# Mutating a helical minibinder against TsaE

The starting design was a 69-residue minibinder that laid two helices against TsaE, a tRNA threonylcarbamoyladenosine biosynthesis protein from Synechococcales.

Target sequence: MFDQISVPRTIQGNSNESSWILNNHDATIQFGECLVKALSNTQILLLDGPLGAGKTSLVKGLGIGLCISEPITSPTFALAHHYLMGERALIHLDLYRLGNPIAANELFFQEEEIANNLNGLMVIEWPSRLKIEINDACKMQIQYLPNGGRKIQLLSFKKDDNRLCTSE

Starting binder sequence: MSRRSPRRRRRSRRRLLAAVLEAYRALWAEYQEEIAEGGGDEEAEARARERFHEAIRIRIQEILARSRQ

The predicted pose of the binder on its target:
Amino acid sequence: MFDQISVPRTIQGNSNESSWILNNHDATIQFGECLVKALSNTQILLLDGPLGAGKTSLVKGLGIGLCISEPITSPTFALAHHYLMGERALIHLDLYRLGNPIAANELFFQEEEIANNLNGLMVIEWPSRLKIEINDACKMQIQYLPNGGRKIQLLSFKKDDNRLCTSE
Amino acid sequence: MSRRSPRRRRRSRRRLLAAVLEAYRALWAEYQEEIAEGGGDEEAEARARERFHEAIRIRIQEILARSRQ
């Protein structure tokens, strides 16, 4: 179960409604910072939203919450950025440029292996490029608001229900 | 490939993590030297940063491949 997200009063919303209002760029970063504690048991975060909605800004906030000292930038060209100097490894994928689902799926599996070995948090922008089933992912969607702000919603958190017989 | 006991797997994982962190810190230091020599050119720094991230990804993949042998 996802822990409640404790936000400052400048961010309207709450975990009971699974929805928050982010009035400016700084609020998006601040929300990402607050989100880290709620993600302590999460391996994969899916960030859905249109171009320019603030997905990378949210990831910058995650970096602050993880005490990552490296500058966090969009991995659009390198496809994946690895930040290993914080409290938890952060693996940041941006699938925007991968229109071929075979290539997107292959990158996902390669980076998932890395994340598992590092017990890292894997955060994926443009997850709709994938044609795979992802279990136990936290999914969040960022949307534009008419006043220039953003709304972020928690869409799903699904436990791994793969109950294959344990061989141990 | 991996027929090892749980204790041996934990030791291998710790060695893997140490190797990855060592490579990461070395490449980070090289990147920092590169941007220091660049004199503040933002485009050059952005390109160096992308090269750093690509190098890290490749090096981690190499380390993981060696750990399976």

All structures and changes in binding described here were computed, and none was checked by measurement.

On binder helix 1, Y24 hydrogen-bonded to target E70 and the backbone of H82, W28 lay against target E70 and M85, and L16 and L21 met target N117 and L84, respectively. On helix 2, H53, I56, R57 and I60 covered the target strand from H81 to Y83, while the stretch from R57 to R68 faced the target helix bearing Q110, E111, E113 and I114. Each mutant was built on the best design so far, called the reference, and compared with it.

## 1. R57P

Binder R57 rested on target H82, hydrogen-bonded to Q110 and formed a salt bridge with E111. The R57P mutant's predicted affinity for the target increased, and it became the reference.

Proline kept the H82 contact without the polar bonds, while binder R49 drew away from target T73 and binder I60 from H82. These losses did not explain the gain. Proline usually strains a helix, but its compact ring or a local bend may have improved the fit here.

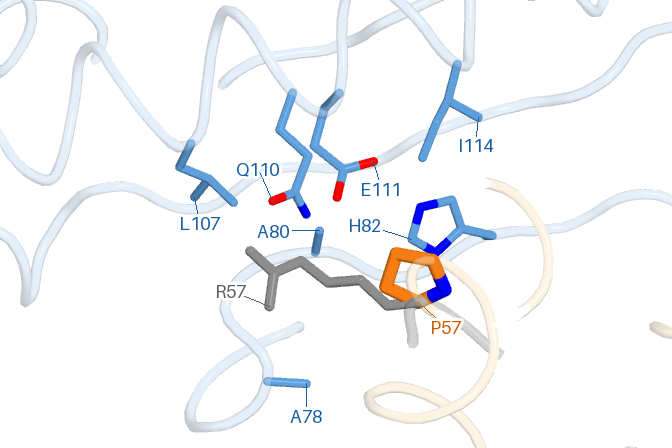
R57P is shown with the old side chain in gray, the new one in orange and target residues, including H82, Q110 and E111, in blue. Only one of the repeated predictions is pictured each time, with dashes for its possible hydrogen bonds; the text counts only contacts that most of the models share.

## 2. Y24F+I60V

Besides making its hydrogen bonds, binder Y24 nestled against target E70, L84 and M85, while binder I60 touched target I114. Predicted binding after Y24F+I60V was far worse than that of the reference.

The mutant could not be placed reliably on the target. Loss of the tyrosine hydroxyl, shortening of the isoleucine, or both could have been responsible.

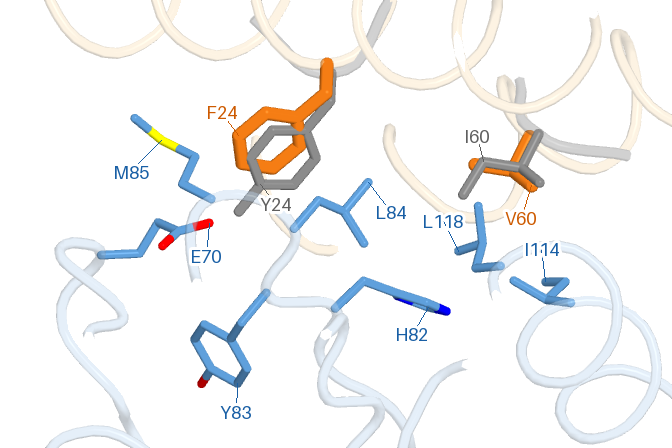
Y24F+I60V is shown with target E70, H82, L84, M85 and I114.

## 3. R13H+L64N

Binder R13 only brushed target N116, N117 and N119, whereas L64 sat against target I114 and N117. In the R13H+L64N mutant, modelled recognition of the target was poorer.

H13 gained a hydrogen bond to the N117 backbone, but N64 lost I114 and scarcely reached N117. Binder V20 and L21 also lost hydrophobic contacts. A polar amide probably suited I114 less well than leucine, although neither mutation was tested alone.

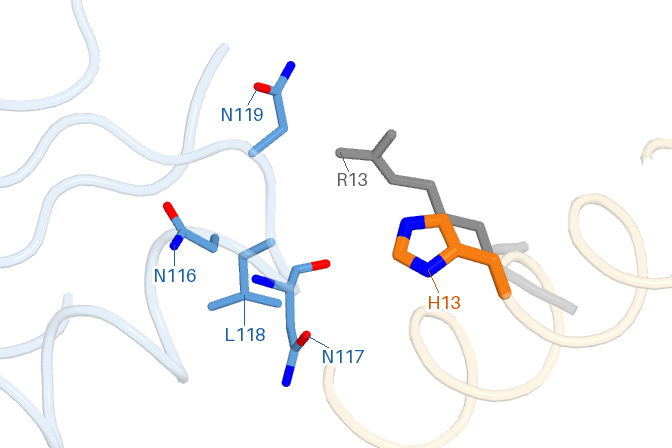
R13H is shown beside target N116, N117, L118 and N119.

## 4. W28Y+I60S

Binder W28 covered target E70 and M85, and I60 met target I114. Grafting W28Y+I60S onto the reference was predicted to loosen its grip greatly.

No dependable bound structure emerged. Serine offered little to a hydrophobic partner, which was a plausible cause, but the smaller ring at position 28 may also have contributed.

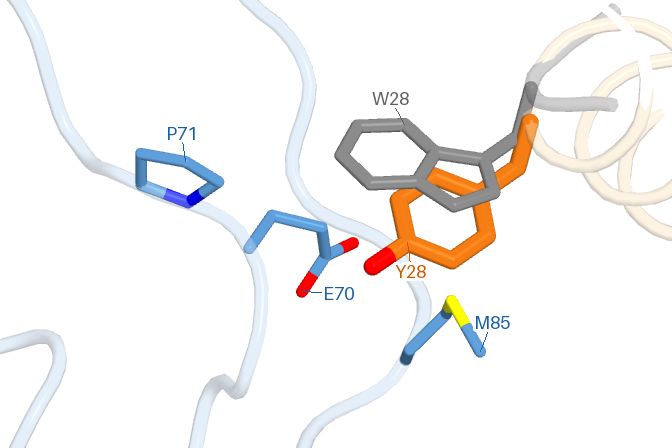
W28Y is shown with target E70, P71 and M85.

## 5. E50W+I60A

Binder E50 grazed target F77 and A78, while I60 leaned on target I114. The E50W+I60A mutant's computed affinity decreased sharply.

Its position on the target was uncertain. Alanine may have left a gap beside I114, or the bulky tryptophan may have been hard to accommodate.

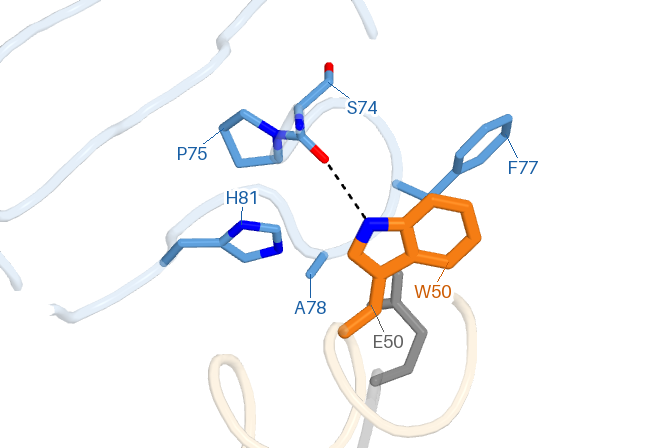
E50W is shown near target F77, A78 and H81.

## 6. Y24L+Q61I

Binder Y24 linked target E70 with the H82 backbone, and Q61 lay against target I114. Binding after Y24L+Q61I was predicted to be much worse than that of the reference.

The complex was too uncertain for contacts to be assigned. Leucine lacked both the flat ring and the hydroxyl of tyrosine, a likely cost that could not be separated from the effect of Q61I.

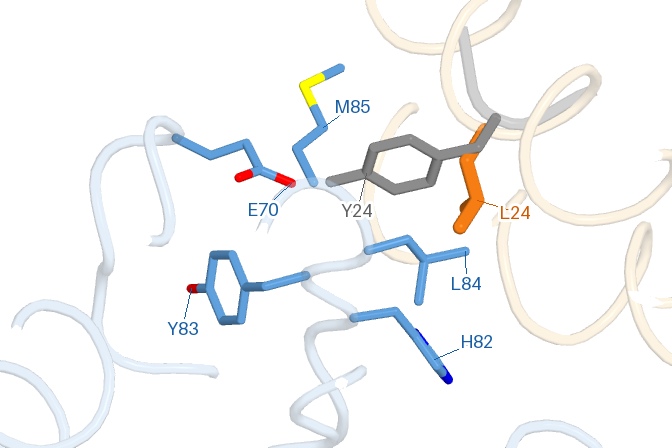
Y24L is laid onto the earlier design's pose, beside target E70, H82, L84 and M85.

## 7. I56L

Binder I56 rested against target H82. In the I56L mutant, predicted recognition of the target was far poorer.

Leucine still touched H82, and binder R49 regained target T73. However, binder Y24 lost its hydrogen bond to the H82 backbone, and W28 lost target M85. Since leucine and isoleucine differ only in branching, shape at this position apparently influenced how the neighboring helix was seated.

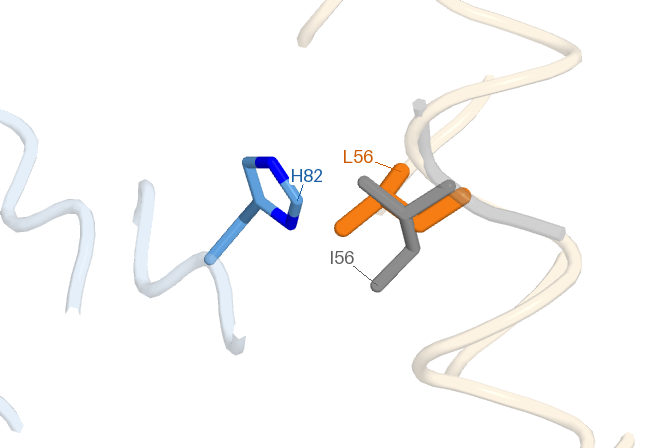
I56L is shown against target H82.

## 8. Y24K+E50W

Binder Y24 occupied the site formed by target E70, H82, L84 and M85, while E50 lay at the fringe of target F77 and A78. Adding Y24K+E50W to the reference greatly loosened its modelled grip.

K24 formed a salt bridge with E70 and kept the H82 backbone bond, while W50 settled against F77 and A78 and bonded to the F77 backbone. Yet position 24 lost M85, and binder W28 lost both E70 and M85. The new bonds seemingly could not replace this aromatic packing, though either mutation may have done the damage.

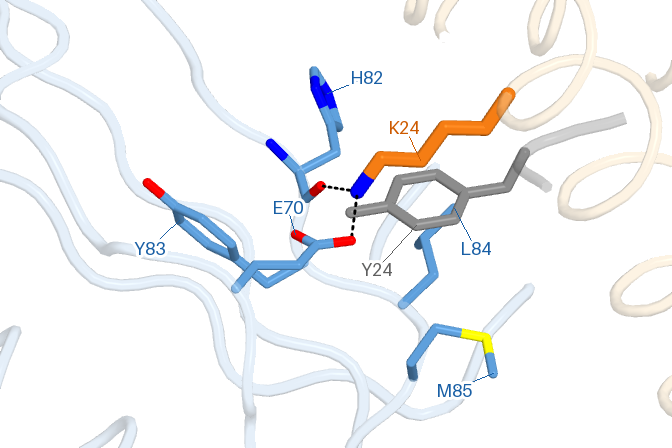
Y24K is shown among target E70, H82, L84 and M85.

## 9. E50Q+R68K

Binder E50 made only glancing contact with target F77 and A78, and R68 formed a salt bridge with target E113. The E50Q+R68K mutant's predicted affinity was roughly maintained, and the reference was kept.

Q50 remained peripheral, and K68 preserved the salt bridge, suggesting that either positive side chain could serve there.

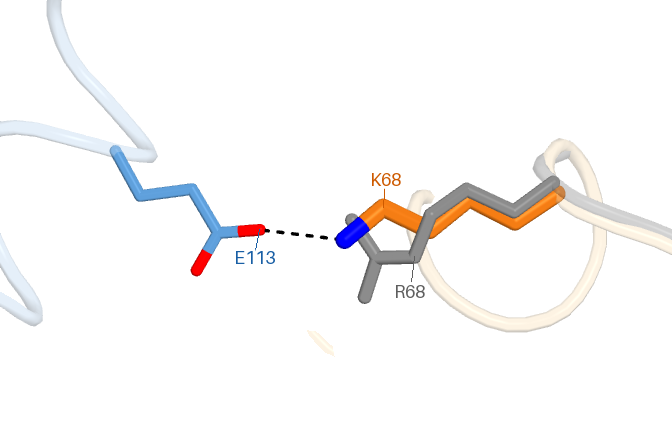
R68K is shown opposite target E113.

## 10. I60D

Binder I60 made hydrophobic contact with target I114. Computed binding after I60D was far worse than that of the reference.

No trustworthy placement was found, and this time position 60 alone had changed. Burying a carboxylate beside I114 would be costly. The earlier mutants carrying valine, serine or alanine were also consistent with a need for a full-sized hydrophobic side chain.

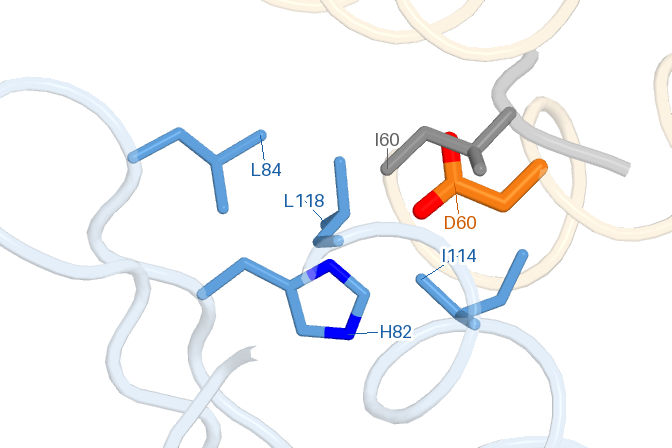
I60D is shown with target H82, L84, I114 and L118.

## 11. R49P+I60T

Binder R49 skimmed target T73, and I60 abutted target I114. In the R49P+I60T mutant, recognition of the target was predicted to be much poorer.

The bound arrangement could not be established. Threonine kept the branching of isoleucine but was smaller and more polar, and proline may have disturbed helix 2. Either could account for the result.

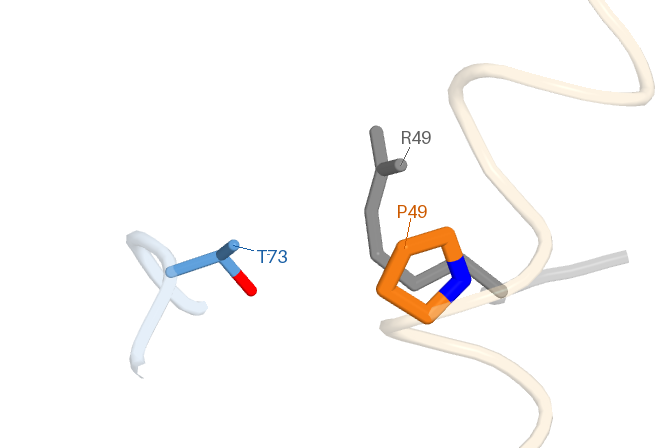
R49P is laid onto the earlier design's pose, near target T73.

## 12. P57V

Binder P57 sat against target H82. Introducing P57V into the reference loosened its predicted grip.

Valine retained H82, and hydrogen bonds formed from binder E50 to target H81 and from binder Q61 to target Q110. Q61, however, left target I114. Proline may have held the helix in a way that a small hydrophobic side chain alone could not reproduce.

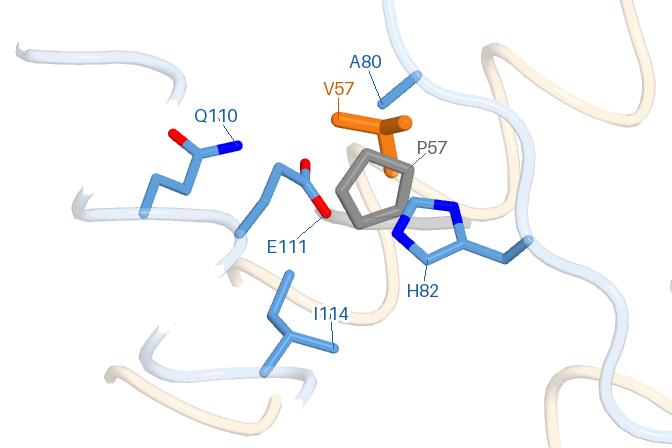
P57V is shown with target H82, Q110, E111 and I114.

## 13. Q61R+L64I

Binder Q61 and L64 both touched target I114, and L64 also met target N117. The Q61R+L64I mutant's predicted affinity increased, and it became the reference, with R57P retained.

R61 and I64 kept the same partners, so the contacts offered no clear explanation. Arginine may have complemented the nearby acidic target residues E111 and E113, or isoleucine may have fitted I114 more closely. Neither mutation could be credited alone.

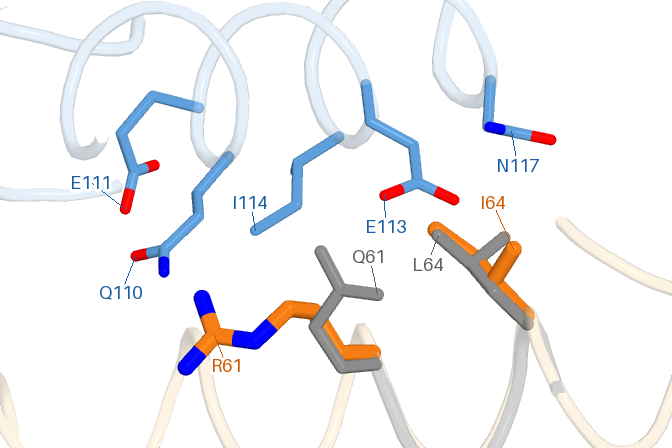
Q61R+L64I is shown facing target E111, E113, I114 and N117.

## 14. W28Y+P57H

Binder W28 lay over target E70 and M85, and P57 touched target H82. Modelled binding after W28Y+P57H was far worse than that of the new reference.

Both replacements kept those partners, and H57 added a hydrogen bond to target E111. Binder R61 lost target I114, however, and I64 lost target N117, suggesting that helix 2 had shifted unfavorably.

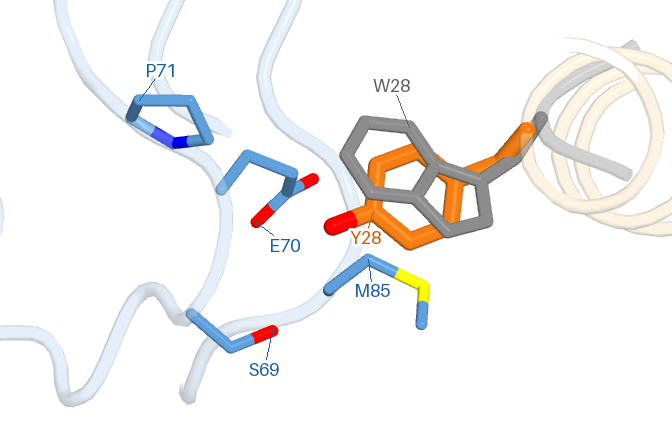
W28Y is shown beside target S69, E70, P71 and M85.

## 15. P57H

Here binder P57, which rested on target H82, was changed alone. In the P57H mutant, computed recognition of the target was far poorer.

Histidine again touched H82 and bonded to target E111, and contacts were gained elsewhere, which left the decline unexplained. A backbone shape peculiar to proline remained a plausible reason. P57H was thus sufficient for a large predicted loss, and the effect of W28Y stayed unresolved.

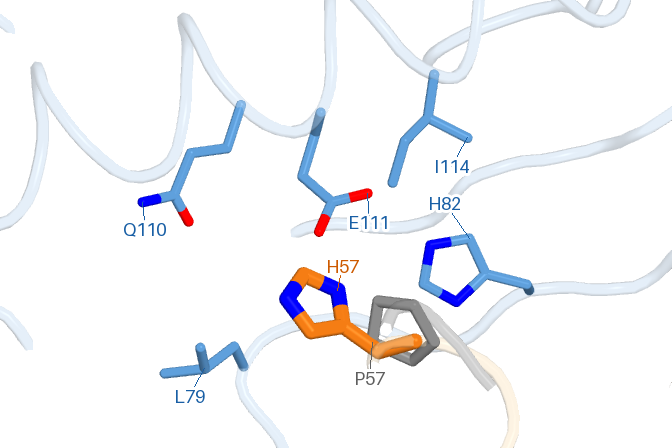
P57H is shown with target H82, Q110, E111 and I114.

## 16. R13K

In this reference, binder R13 hydrogen-bonded to the backbone of target N116. Grafting on R13K left the predicted grip about unchanged, and the mutation was not carried forward.

Lysine only brushed target N116 and N117, while binder R61 gained a salt bridge with target E111. The lost bond was probably either minor or offset by the new one.

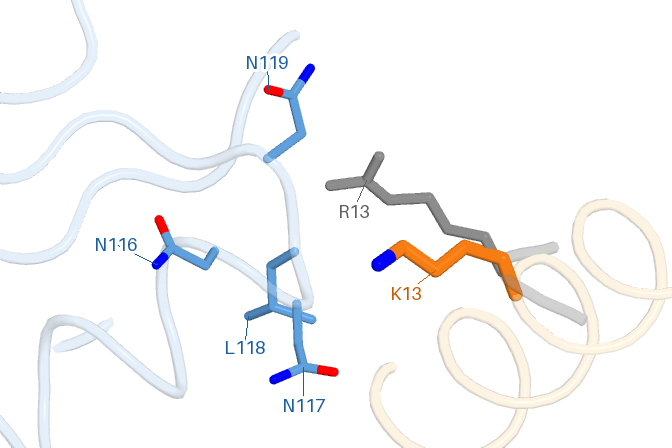
R13K is shown near target N116, N117, L118 and N119.

## 17. V20A+I64S

Binder V20 touched target L118, and I64 lay against target I114 and N117. The V20A+I64S mutant's modelled affinity decreased.

A20 hardly reached target L84 and L118, and S64 traded its packing for a hydrogen bond to N117. Reduced hydrophobic contact at one or both positions was the likely cause.

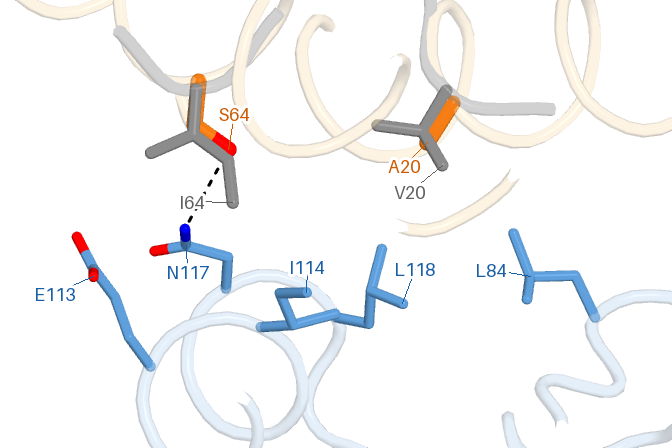
V20A+I64S is shown with target L84, I114, N117 and L118.

## 18. R61D+R68M

Binder R61 leaned on target I114, and R68 paired with target E113. Binding after R61D+R68M was expected to be far worse than that of the reference.

D61 made only marginal contact with target Q110 and I114, and M68 found no lasting partner. Removing positive charges and adding a negative one opposite an acidic helix probably contributed, along with the lost packing.

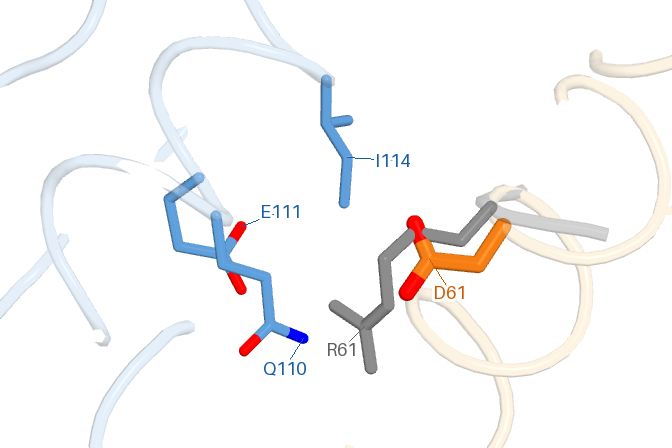
R61D is shown opposite target Q110, E111 and I114.

## 19. L17I

Binder L17 rested against target L118. In the L17I mutant, predicted recognition of the target was essentially intact, and the reference was retained.

Isoleucine kept the L118 contact, so this site appeared to tolerate a change in branching.

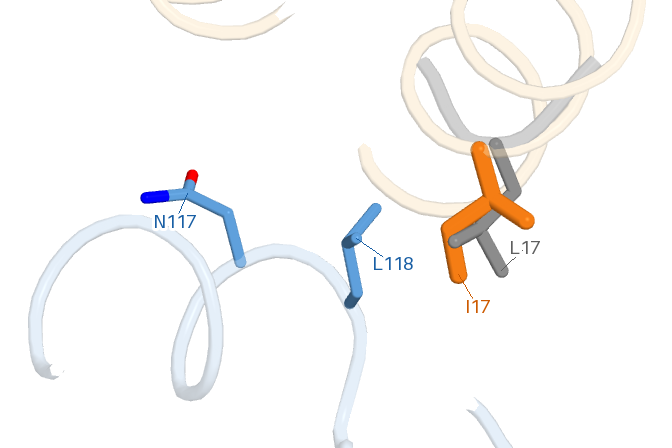
L17I is shown beside target N117 and L118.

## The final design and what the target favored

The best design was mutant 13, carrying R57P+Q61R+L64I. It was predicted to bind better than the starting design, and its interface was modelled with confidence.

Final binder sequence: MSRRSPRRRRRSRRRLLAAVLEAYRALWAEYQEEIAEGGGDEEAEARARERFHEAIPIRIREIIARSRQ

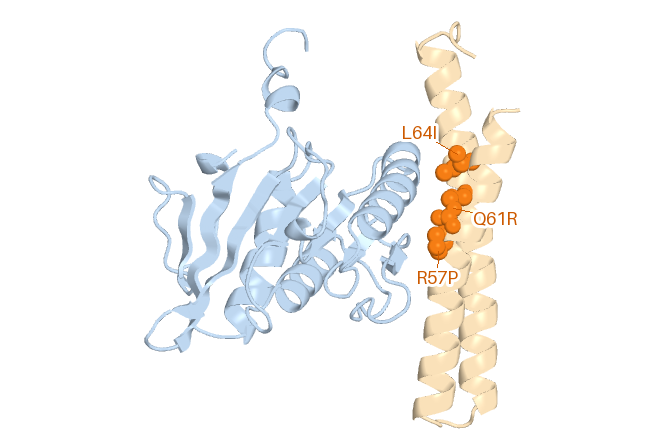
The final complex is shown with the target in pale blue, the binder in pale orange and the side chains changed by R57P+Q61R+L64I as orange spheres.

The predictions favored a closely fitted hydrophobic face against target H82, L84, I114 and L118. On binder helix 2, this meant isoleucine at positions 56 and 60 and proline at 57, each supported by a single mutation. Proline outperformed arginine, valine and histidine, even though all three came with additional hydrogen bonds at the interface. Mutants with paired changes also pointed to a branched hydrophobic residue at 64, arginine at 61 and a positive charge at 68, opposite target E113.

On binder helix 1, the favored designs kept Y24, whose ring and hydroxyl engaged target E70 and the H82 to M85 segment, with W28 beside it and aliphatic residues at 17, 20 and 21. The case for Y24, W28 and V20 rested on contacts and paired mutations, and that for L21 on contacts alone. Positions 13, 17, 50 and 68 accepted conservative replacements.

The predictions argued against small or polar residues at binder positions 60 and 64, altered branching at 56, replacement of Y24, and trading positive for negative charge opposite the acidic target helix. Overall, they favored preserving the fit of the two helices over adding polar bonds.